Mutating a nanobody against immunity protein Imm1

Target, immunity protein Imm1 from Kribbella solani: MTFTISAYFGSDGYEMPVETEAGVSNFIAHLLAEAKKDADNNLAALYINERPKNERGLPDHEIRVGINPKLSAAALGFTDVDGSFYAQGKRDGDADVPYFSEGHDESFPPDSVVTVELIRKAIMEMLTTGKRATDVNWKSVY

Starting nanobody binder, numbered sequentially along its chain: QVQLVETGGGLVQPGGSLRLSCTASGFSSRFYSFTWYRQAPGKQRELVAVIRVAIDIANYTDSVRGRFTISRDNTKNMVYLQMNSLKPEDTAVYYCNVGRSSSWGQGTQVTVSS

Predicted starting complex, target first:
């Protein structure tokens, strides 16, 4: 059975369904386009809809995707009960790599720079499995 | 623009408890985390605890796991750190943060001493 993902950009009222390979491509293109228009809106939150809710009716995980074209950077994060993780990629100096969502900055570790293709493949795997992608070198954020 | 105010610090004996509070304002996104850090004199600021708001999941550094509990209220604007079984090595200024933002409050001093 194929899983589905809901993607959110900044404000609560904007949701994009991500259900197919074309949907993943559309999500990435949209995030990149928004990032080019407004450097302060280049971070999305994604949730796999069919996963169980916790006791408060909230998702049991959170996927984060950032694309910062001015820094030639992109990032992938995953948080669940096991911890907060990021996809380890290329190191970009010693400073955290910033991403923004509606005036709130979030940063990823200096070795977090991945390709958009890695992100696309990871989302495709999660649409198939409903689990954190396995073809990613995950590292603990904390 | 983000403003952070930490309260609740003080002087306690080893084995004691304190509850820290943080008020955060100046942001509107609900896709963020609350984080507690601490900094002892002459040391770098280090992570203590984090809670991811949209999923209500907390993570802790190993040295405080089982002794400290991060929580938040229903308004998403207040975060707490319940500190139990305090040790002298927990002595530090404690700071809260939203996400990994560059905005910092003044912090609140916790001193654990006989």
């Amino acid at each position: 059975m194929t899983f589905t993902i809901s993607a959110y950009f900044g404000s609560d009222g904007y949701e994009m369904p991500v259900e197919t390979e074309a949907g993943v491509s559309n999500f990435i293109a949209h995030l990149l386009a928004e990032a080019k228009k407004d450097a302060d809106n280049n971070l999305a939150a994604l949730y796999i809809n069919e996963r169980p809710k916790n006791e408060r009716g909230l998702p049991d995980h959170e996927i984060r995707v950032g694309i910062n074209p001015k820094l030639s950077a992109a990032a992938l994060g995953f948080t669940d009960v096991d911890g907060s993780f990021y996809a380890q990629g290329k190191r970009d100096g010693d400073a955290d790599v910033p991403y923004f969502s509606e005036g709130h900055d979030e940063s990823f570790p200096p070795d977090s720079v991945v390709t958009v293709e890695l992100i696309r493949k990871a989302i495709m795997e999660m649409l198939t499995t409903g689990k954190r992608a396995t073809d990613v070198n995950w590292k603990s954020v904390y | 623009q983000v403003q952070l105010v930490e309260t609740g610090g003080g002087l306690v004996q080893p084995g004691g408890s304190l509850r820290l509070s943080c008020t955060a304002s100046g942001f509107s996104s609900r896709f963020y985390s609350f984080t507690w850090y601490r900094q002892a004199p002459g040391k770098q600021r280090e992570l203590v605890a984090v809670i991811r708001v949209a999923i209500d999941i907390a993570n802790y550094t190993d040295s405080v796991r089982g002794r400290f509990t991060i929580s938040r209220d229903n308004t998403k604007n207040m975060v707490y750190l319940q500190m139990n079984s305090l040790k002298p090595e927990d002595t530090a200024v404690y700071y809260c943060n939203v996400g990994r933002s560059s905005s910092w409050g003044q912090g609140t001093q916790v001193t654990v001493s006989s």

All structures and binding changes here came from a model's prediction for each mutant, not from measurement.

1. According to the model, mutating the binder's Tyr32 to Asn, Arg52 to Tyr and Ile55 to Phe likely diminished binding. In CDR2, Arg52 had formed salt bridges with target Glu62 and Glu106, whereas the neutral tyrosine lay against target Thr79 and Ser84. Phe55 kept the isoleucine's packing partners but lost a backbone hydrogen bond to target Asn54. Either loss may have mattered, and the starting sequence remained the working design.

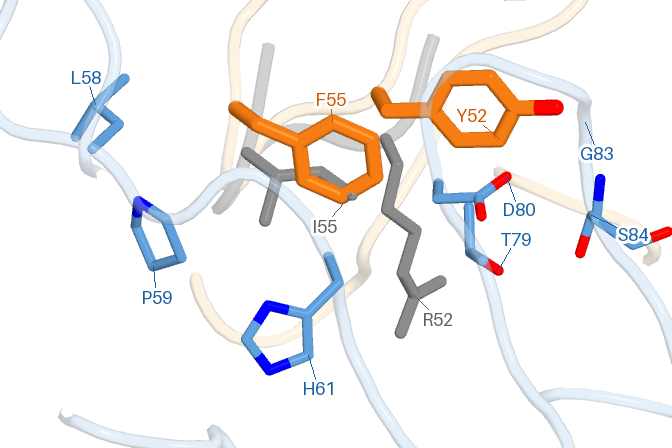
Ile55 to Phe and Arg52 to Tyr, with old side chains gray, new ones orange, and target residues including Pro59, Thr79 and Ser84 blue. Here and below, any dashes link polar atoms that lie close in one sampled model; the description keeps to bonds found in a majority of the models.

2. The mutant with Ser28 to Thr and Phe31 to Tyr was predicted to be probably indistinguishable from the working design. Both aromatic rings at CDR1 position 31 rested on target Tyr8, Ala45 and Tyr47, and the tyrosine's added backbone hydrogen bond to target Arg64 brought no evident gain. Neither mutation was kept.

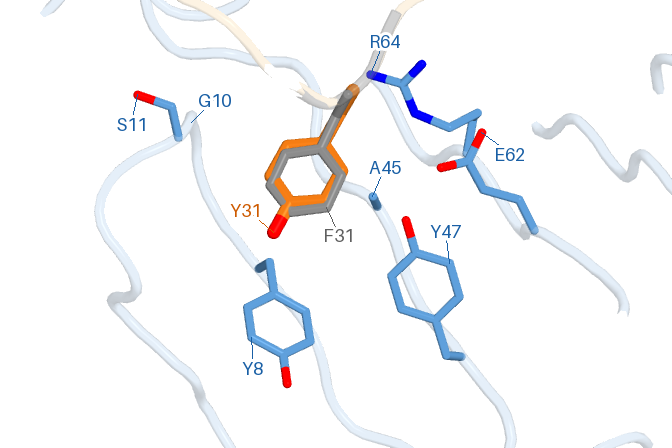
Phe31 to Tyr beside target Tyr8, Ala45, Tyr47 and Arg64.

3. For Asp56 to Tyr, Arg100 to Lys and Ser101 to Phe, the computed verdict was destabilizing for binding. Tyr56 still touched target Arg56 but could not form the aspartate's salt bridge. In CDR3, Lys100 kept a positive charge yet traded the arginine's bonds with target Asp96 and Ser107 for contact with target Asp105. The lost charge pairs were a plausible cause.

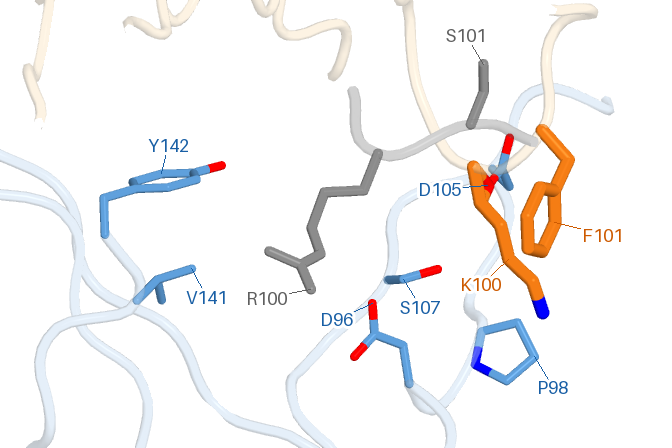
Arg100 to Lys and Ser101 to Phe near target Asp96, Asp105 and Ser107.

4. The model suggested that Phe31 to Tyr, Ile55 to Thr and Asp56 to Leu likely weakened binding. Tyr31 kept the ring's contacts, but the smaller Thr55 packed only against target Pro59, giving up target His61, Glu62 and Thr79. Leu56 reached target Leu58 but had no charge to pair with target Arg56.

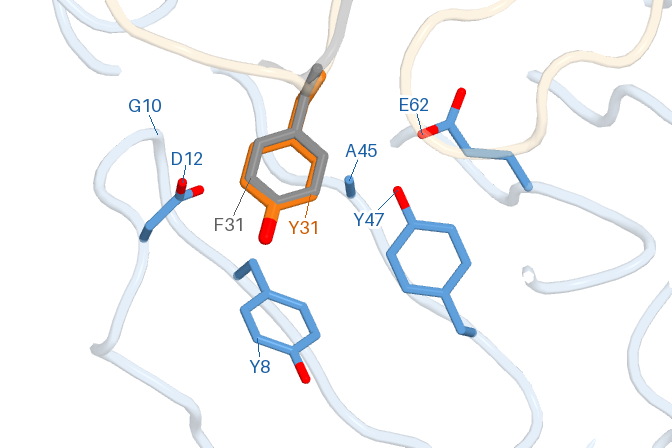
Phe31 to Tyr among target Tyr8, Gly10, Ala45 and Tyr47.

5. With Arg52 to Gly, Ser101 to Tyr and Ser102 to Ala, predicted binding was probably far looser than in the working design. Glycine removed the side chain that had paired with target Glu62 and Glu106, while both serines had only grazed target Asp105. The model could not place this mutant reliably, so the cause stayed unclear.

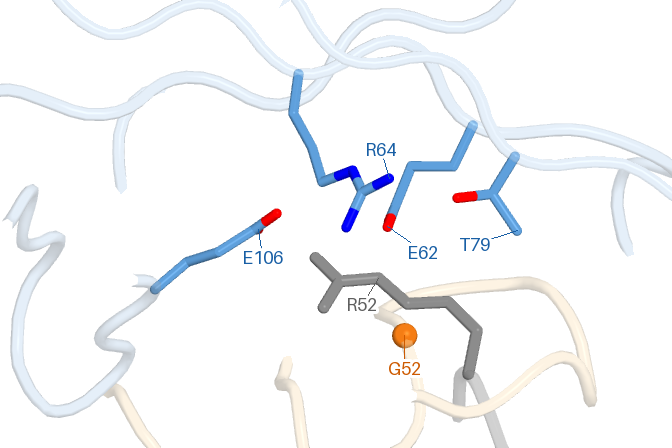
Arg52 to Gly with target Glu62, Arg64, Thr79 and Glu106.

6. The mutations Phe31 to Gln, Ile55 to Val and Arg100 to Ala were judged destabilizing for modelled binding. Gln31 lost the aromatic packing against target Tyr8 and Tyr47, Val55 no longer reached target Thr79, and Ala100 could not pair with target Asp96. Each smaller side chain may have contributed.

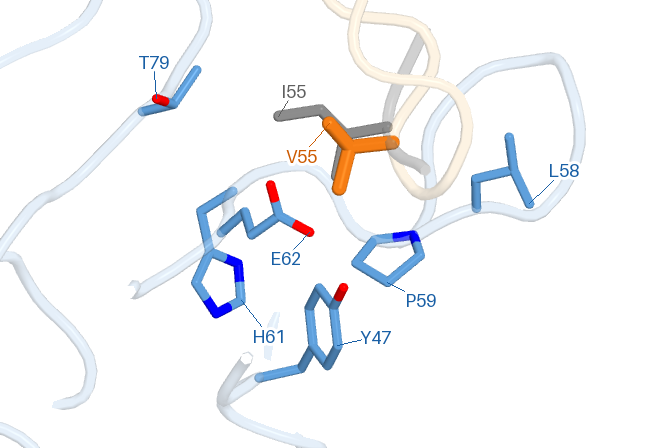
Ile55 to Val beside target Pro59, His61, Glu62 and Thr79.

7. By the model's account, Val53 to Ala and Gly99 to Arg likely reduced binding. Position 53 stayed marginal, while Arg99 added a salt bridge to target Glu106 and a hydrogen bond to the backbone of target Asp105. These apparently favorable contacts did not explain the result.

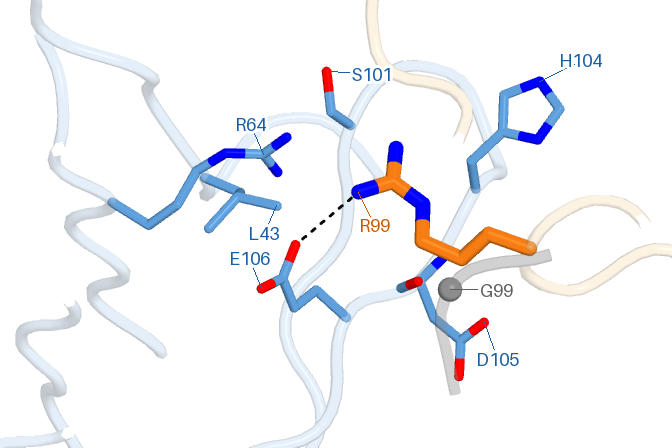
Gly99 to Arg near target His104, Asp105 and Glu106.

8. The mutant carrying Arg30 to Trp, Asp56 to Ile and Arg100 to His was probably far looser than the working design, as modelled. It removed the charged partners of both target Arg56 and target Asp96, a possible cause, although no trustworthy arrangement emerged to show the new contacts.

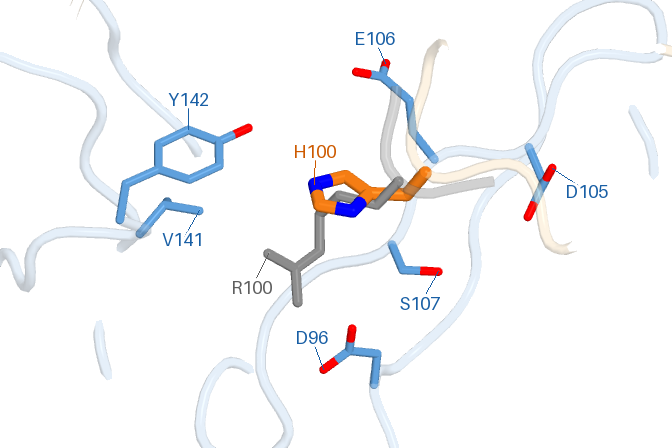
Arg100 to His, with the mutant laid onto the earlier design's pose, near target Asp96 and Ser107.

9. For Ser33 to Tyr, Asp56 to Tyr and Ile57 to Thr, the predicted verdict was strongly destabilizing. Asp56 had paired with target Arg56, and Ile57 had nestled against target Asp60, Asp80 and Val81. Losing that charge and nonpolar bulk may have hurt, but the mutant's placement was too uncertain to tell.

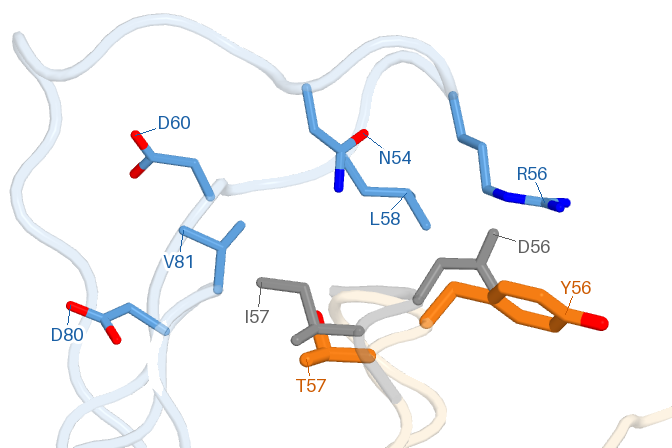
Asp56 to Tyr and Ile57 to Thr with target Arg56, Asp60, Asp80 and Val81.

10. According to the model, Ser28 to Thr, Asp56 to Glu and Asn59 to Asp likely enhanced binding. Thr28 formed hydrogen bonds to target Ser11 and Glu102, where serine had made little contact. The longer Glu56 kept the salt bridge with target Arg56 and also reached target Leu58. These gains perhaps outweighed the hydrogen bonds to target Ser84 lost at position 59. This mutant became the working design.

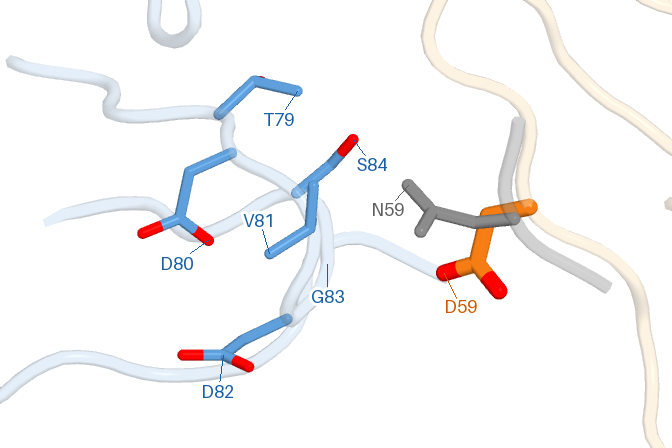
Asn59 to Asp beside target Gly83 and Ser84.

11. With Arg30 to Lys, Ser33 to Thr and Glu56 to Asp, computed binding was probably looser than in the working design. Positions 30 and 33 remained peripheral. Asp56 held the salt bridge but no longer lay against target Leu58, and the binder's Ser102 lost a backbone hydrogen bond to target Asp105. The mutations were dropped.

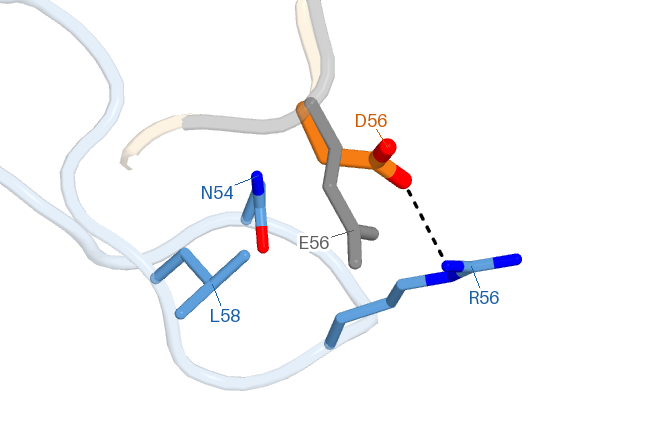
Glu56 to Asp near target Asn54, Arg56 and Leu58.

12. The mutations Phe31 to Tyr and Tyr32 to Gly were judged stabilizing for predicted binding. Tyr31 kept the ring's partners and added target Glu102, while Gly32 shed a side chain that had hardly engaged the target. Nearby, the binder's Thr28 switched its hydrogen bonding from target Glu102 to target His104, and its Ser29 bonded to that glutamate instead. Since Tyr31 had brought no evident gain in mutant 2, glycine may have helped CDR1 resettle, though it was not tested alone. Both mutations were carried forward.

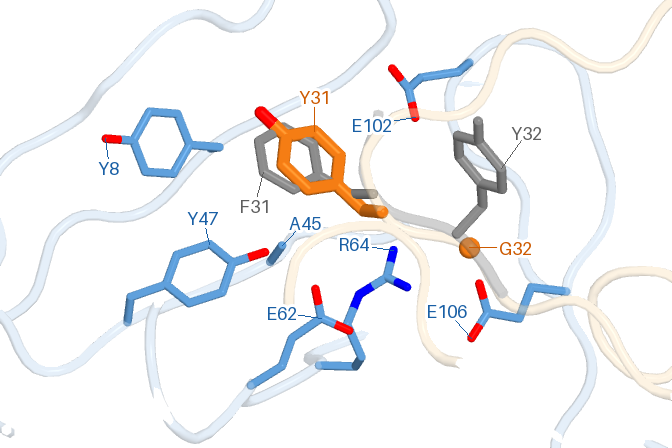
Phe31 to Tyr and Tyr32 to Gly among target Tyr8, Tyr47, Arg64 and Glu102.

13. The model indicated that Ser29 to Gly, Gly32 to Pro and Ser101 to Ala likely diminished binding greatly. Gly29 lost the serine's hold on target Glu102 and His104, and the binder's Thr28 and Arg30 lost hydrogen bonds to the same pair. Pro32 did meet target His104 and Glu106, but its rigid backbone may have disturbed the loop.

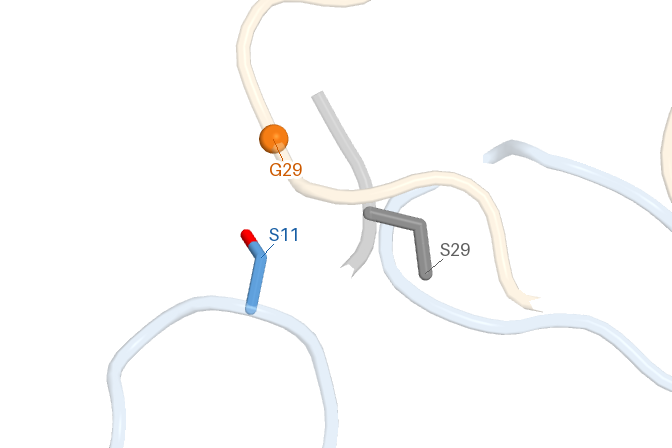
Ser29 to Gly, with the old binder laid onto the new pose, near target Ser11.

14. The mutant with Tyr31 to Phe, Ser33 to Phe and Glu56 to Asp was probably indistinguishable from the working design in predicted binding. Phe31 shifted toward target Phe9, Leu43 and Ala44, Phe33 gained target His104 and Glu106, and Asp56 kept its salt bridge. The new packing perhaps offset the hydrogen bonds lost between binder Thr28 and target His104. The working design was unchanged.

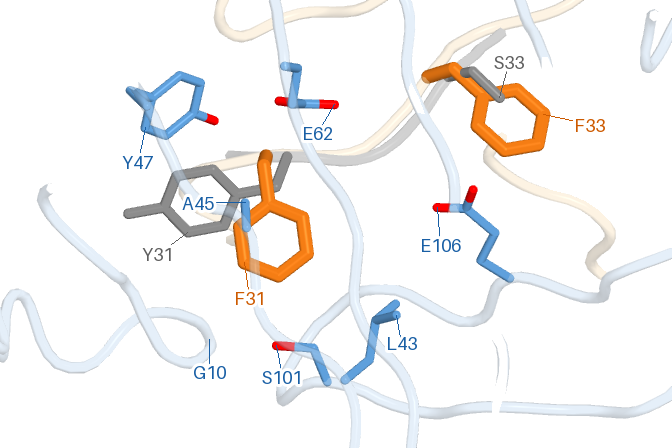
Tyr31 to Phe and Ser33 to Phe near target Leu43, Ala45, Ser101 and Glu106.

15. For Val50 to Leu, Arg52 to Ser and Asp59 to Asn, the computed verdict was strongly stabilizing. The restored Asn59 hydrogen-bonded to target Ser84 and to Tyr142, the last residue of the target chain. The backbones of binder Leu50 and Tyr60 also bonded to that tyrosine, which Val50 had simply rested against. Ser52 gave up the salt bridges with target Glu62 and Glu106, but also removed a positive charge from beside target Arg64. Less repulsion and a closer fit around the tyrosine may together have accounted for the gain. All three mutations entered the working design.

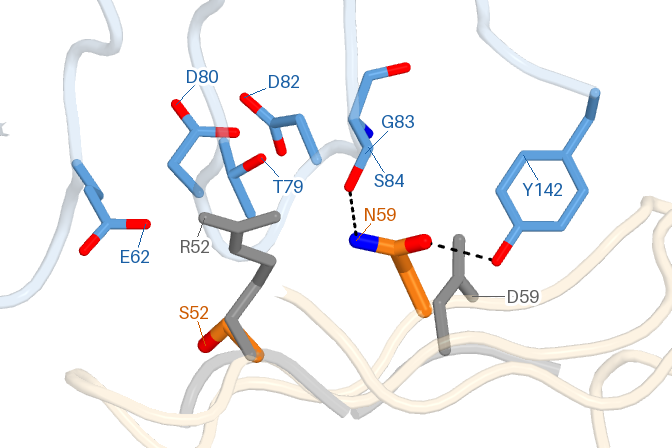
Asp59 to Asn and Arg52 to Ser with target Glu62, Ser84 and Tyr142.

16. By the model's account, Ala54 to Leu, Glu56 to Gln and Asn59 to Phe likely weakened binding greatly. Leu54 gained packing against target Tyr47 and Pro59, but Gln56 reduced the salt bridge with target Arg56 to a hydrogen bond. Phe59 covered target Ser84 and Tyr142 without bonding to either. Added bulk apparently could not replace these polar interactions.

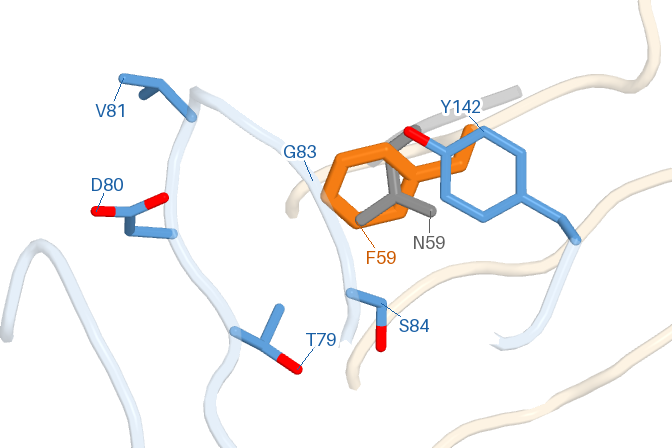
Asn59 to Phe beside target Thr79, Gly83, Ser84 and Tyr142.

17. With Tyr31 to Phe, Leu50 to Val and Glu56 to Asp, modelled binding was probably looser than in the working design. Phe31 left target Glu102, and the binder's Thr28 and Ser29 lost their hydrogen bonds. Val50 lacked the backbone bond to target Tyr142, and Asp56 fell short of target Leu58, so no single cause stood out.

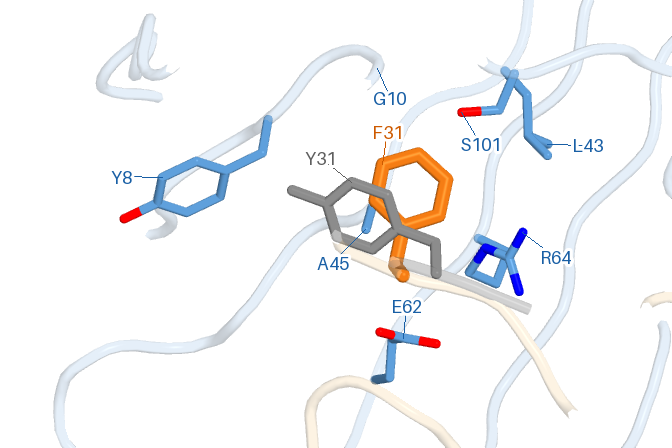
Tyr31 to Phe among target Leu43, Ala45, Arg64 and Ser101.

18. The mutations Leu50 to Arg, Glu56 to Asp and Arg100 to Tyr were judged strongly destabilizing for predicted binding. Arg50 and Asp56 preserved the main polar contacts at their positions. Tyr100, however, lost the salt bridge with target Asp96 and the packing along target Ser107, Phe108 and Pro109. This seemed the likeliest cause, although binder Thr28 also lost its bonds to target His104.

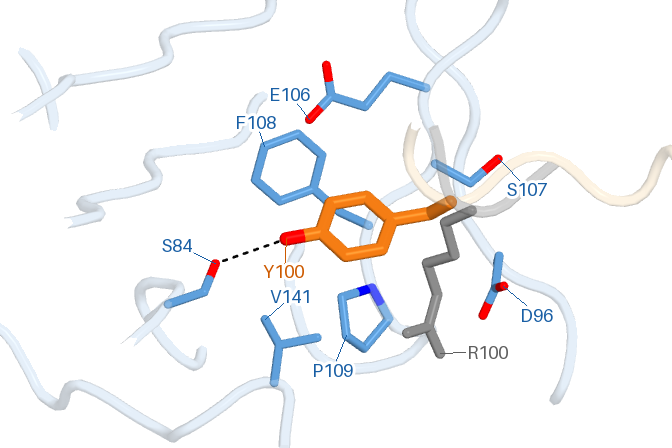
Arg100 to Tyr near target Asp96, Ser107, Phe108 and Pro109.

The best design overall was mutant 15, predicted to bind far better than the start. It carried Ser28 to Thr, Phe31 to Tyr, Tyr32 to Gly, Val50 to Leu, Arg52 to Ser and Asp56 to Glu.

Final sequence: QVQLVETGGGLVQPGGSLRLSCTASGFTSRYGSFTWYRQAPGKQRELVALISVAIEIANYTDSVRGRFTISRDNTKNMVYLQMNSLKPEDTAVYYCNVGRSSSWGQGTQVTVSS

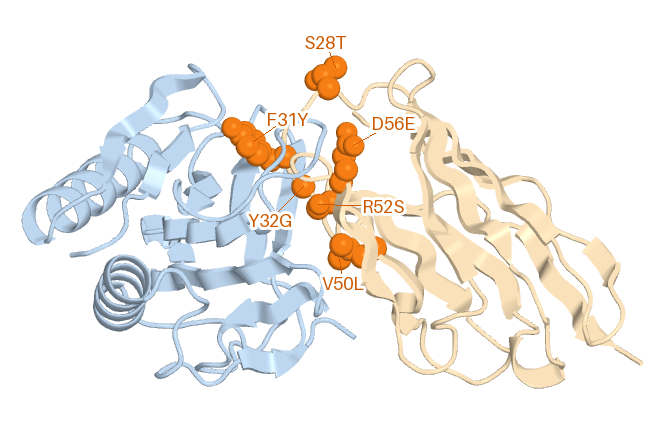
The whole final complex, with the target pale blue, the binder pale orange, and side chains that differ from the start as orange spheres.

The predictions favored a binder with an acid at position 56, preferably glutamate, facing target Arg56, and arginine at position 100 facing target Asp96. Isoleucines at binder positions 55 and 57 supplied packing around target Pro59 and Val81. Binder Asn59 offered a neutral amide to target Ser84 and Tyr142, supported by backbone bonds from binder positions 50 and 60, and in that setting a small serine sufficed at position 52. In CDR1, the favored combination was Thr28, Ser29, Arg30 and Tyr31 against target Glu102 and His104, followed by a flexible glycine at position 32.

The predictions disfavored mutants that removed the binder's charge at position 56, replaced its Arg100 or either isoleucine, put an aromatic ring at position 59, or combined Gly29 with Pro32. Because mutations always came in groups, each of these preferences remained an inference from combinations.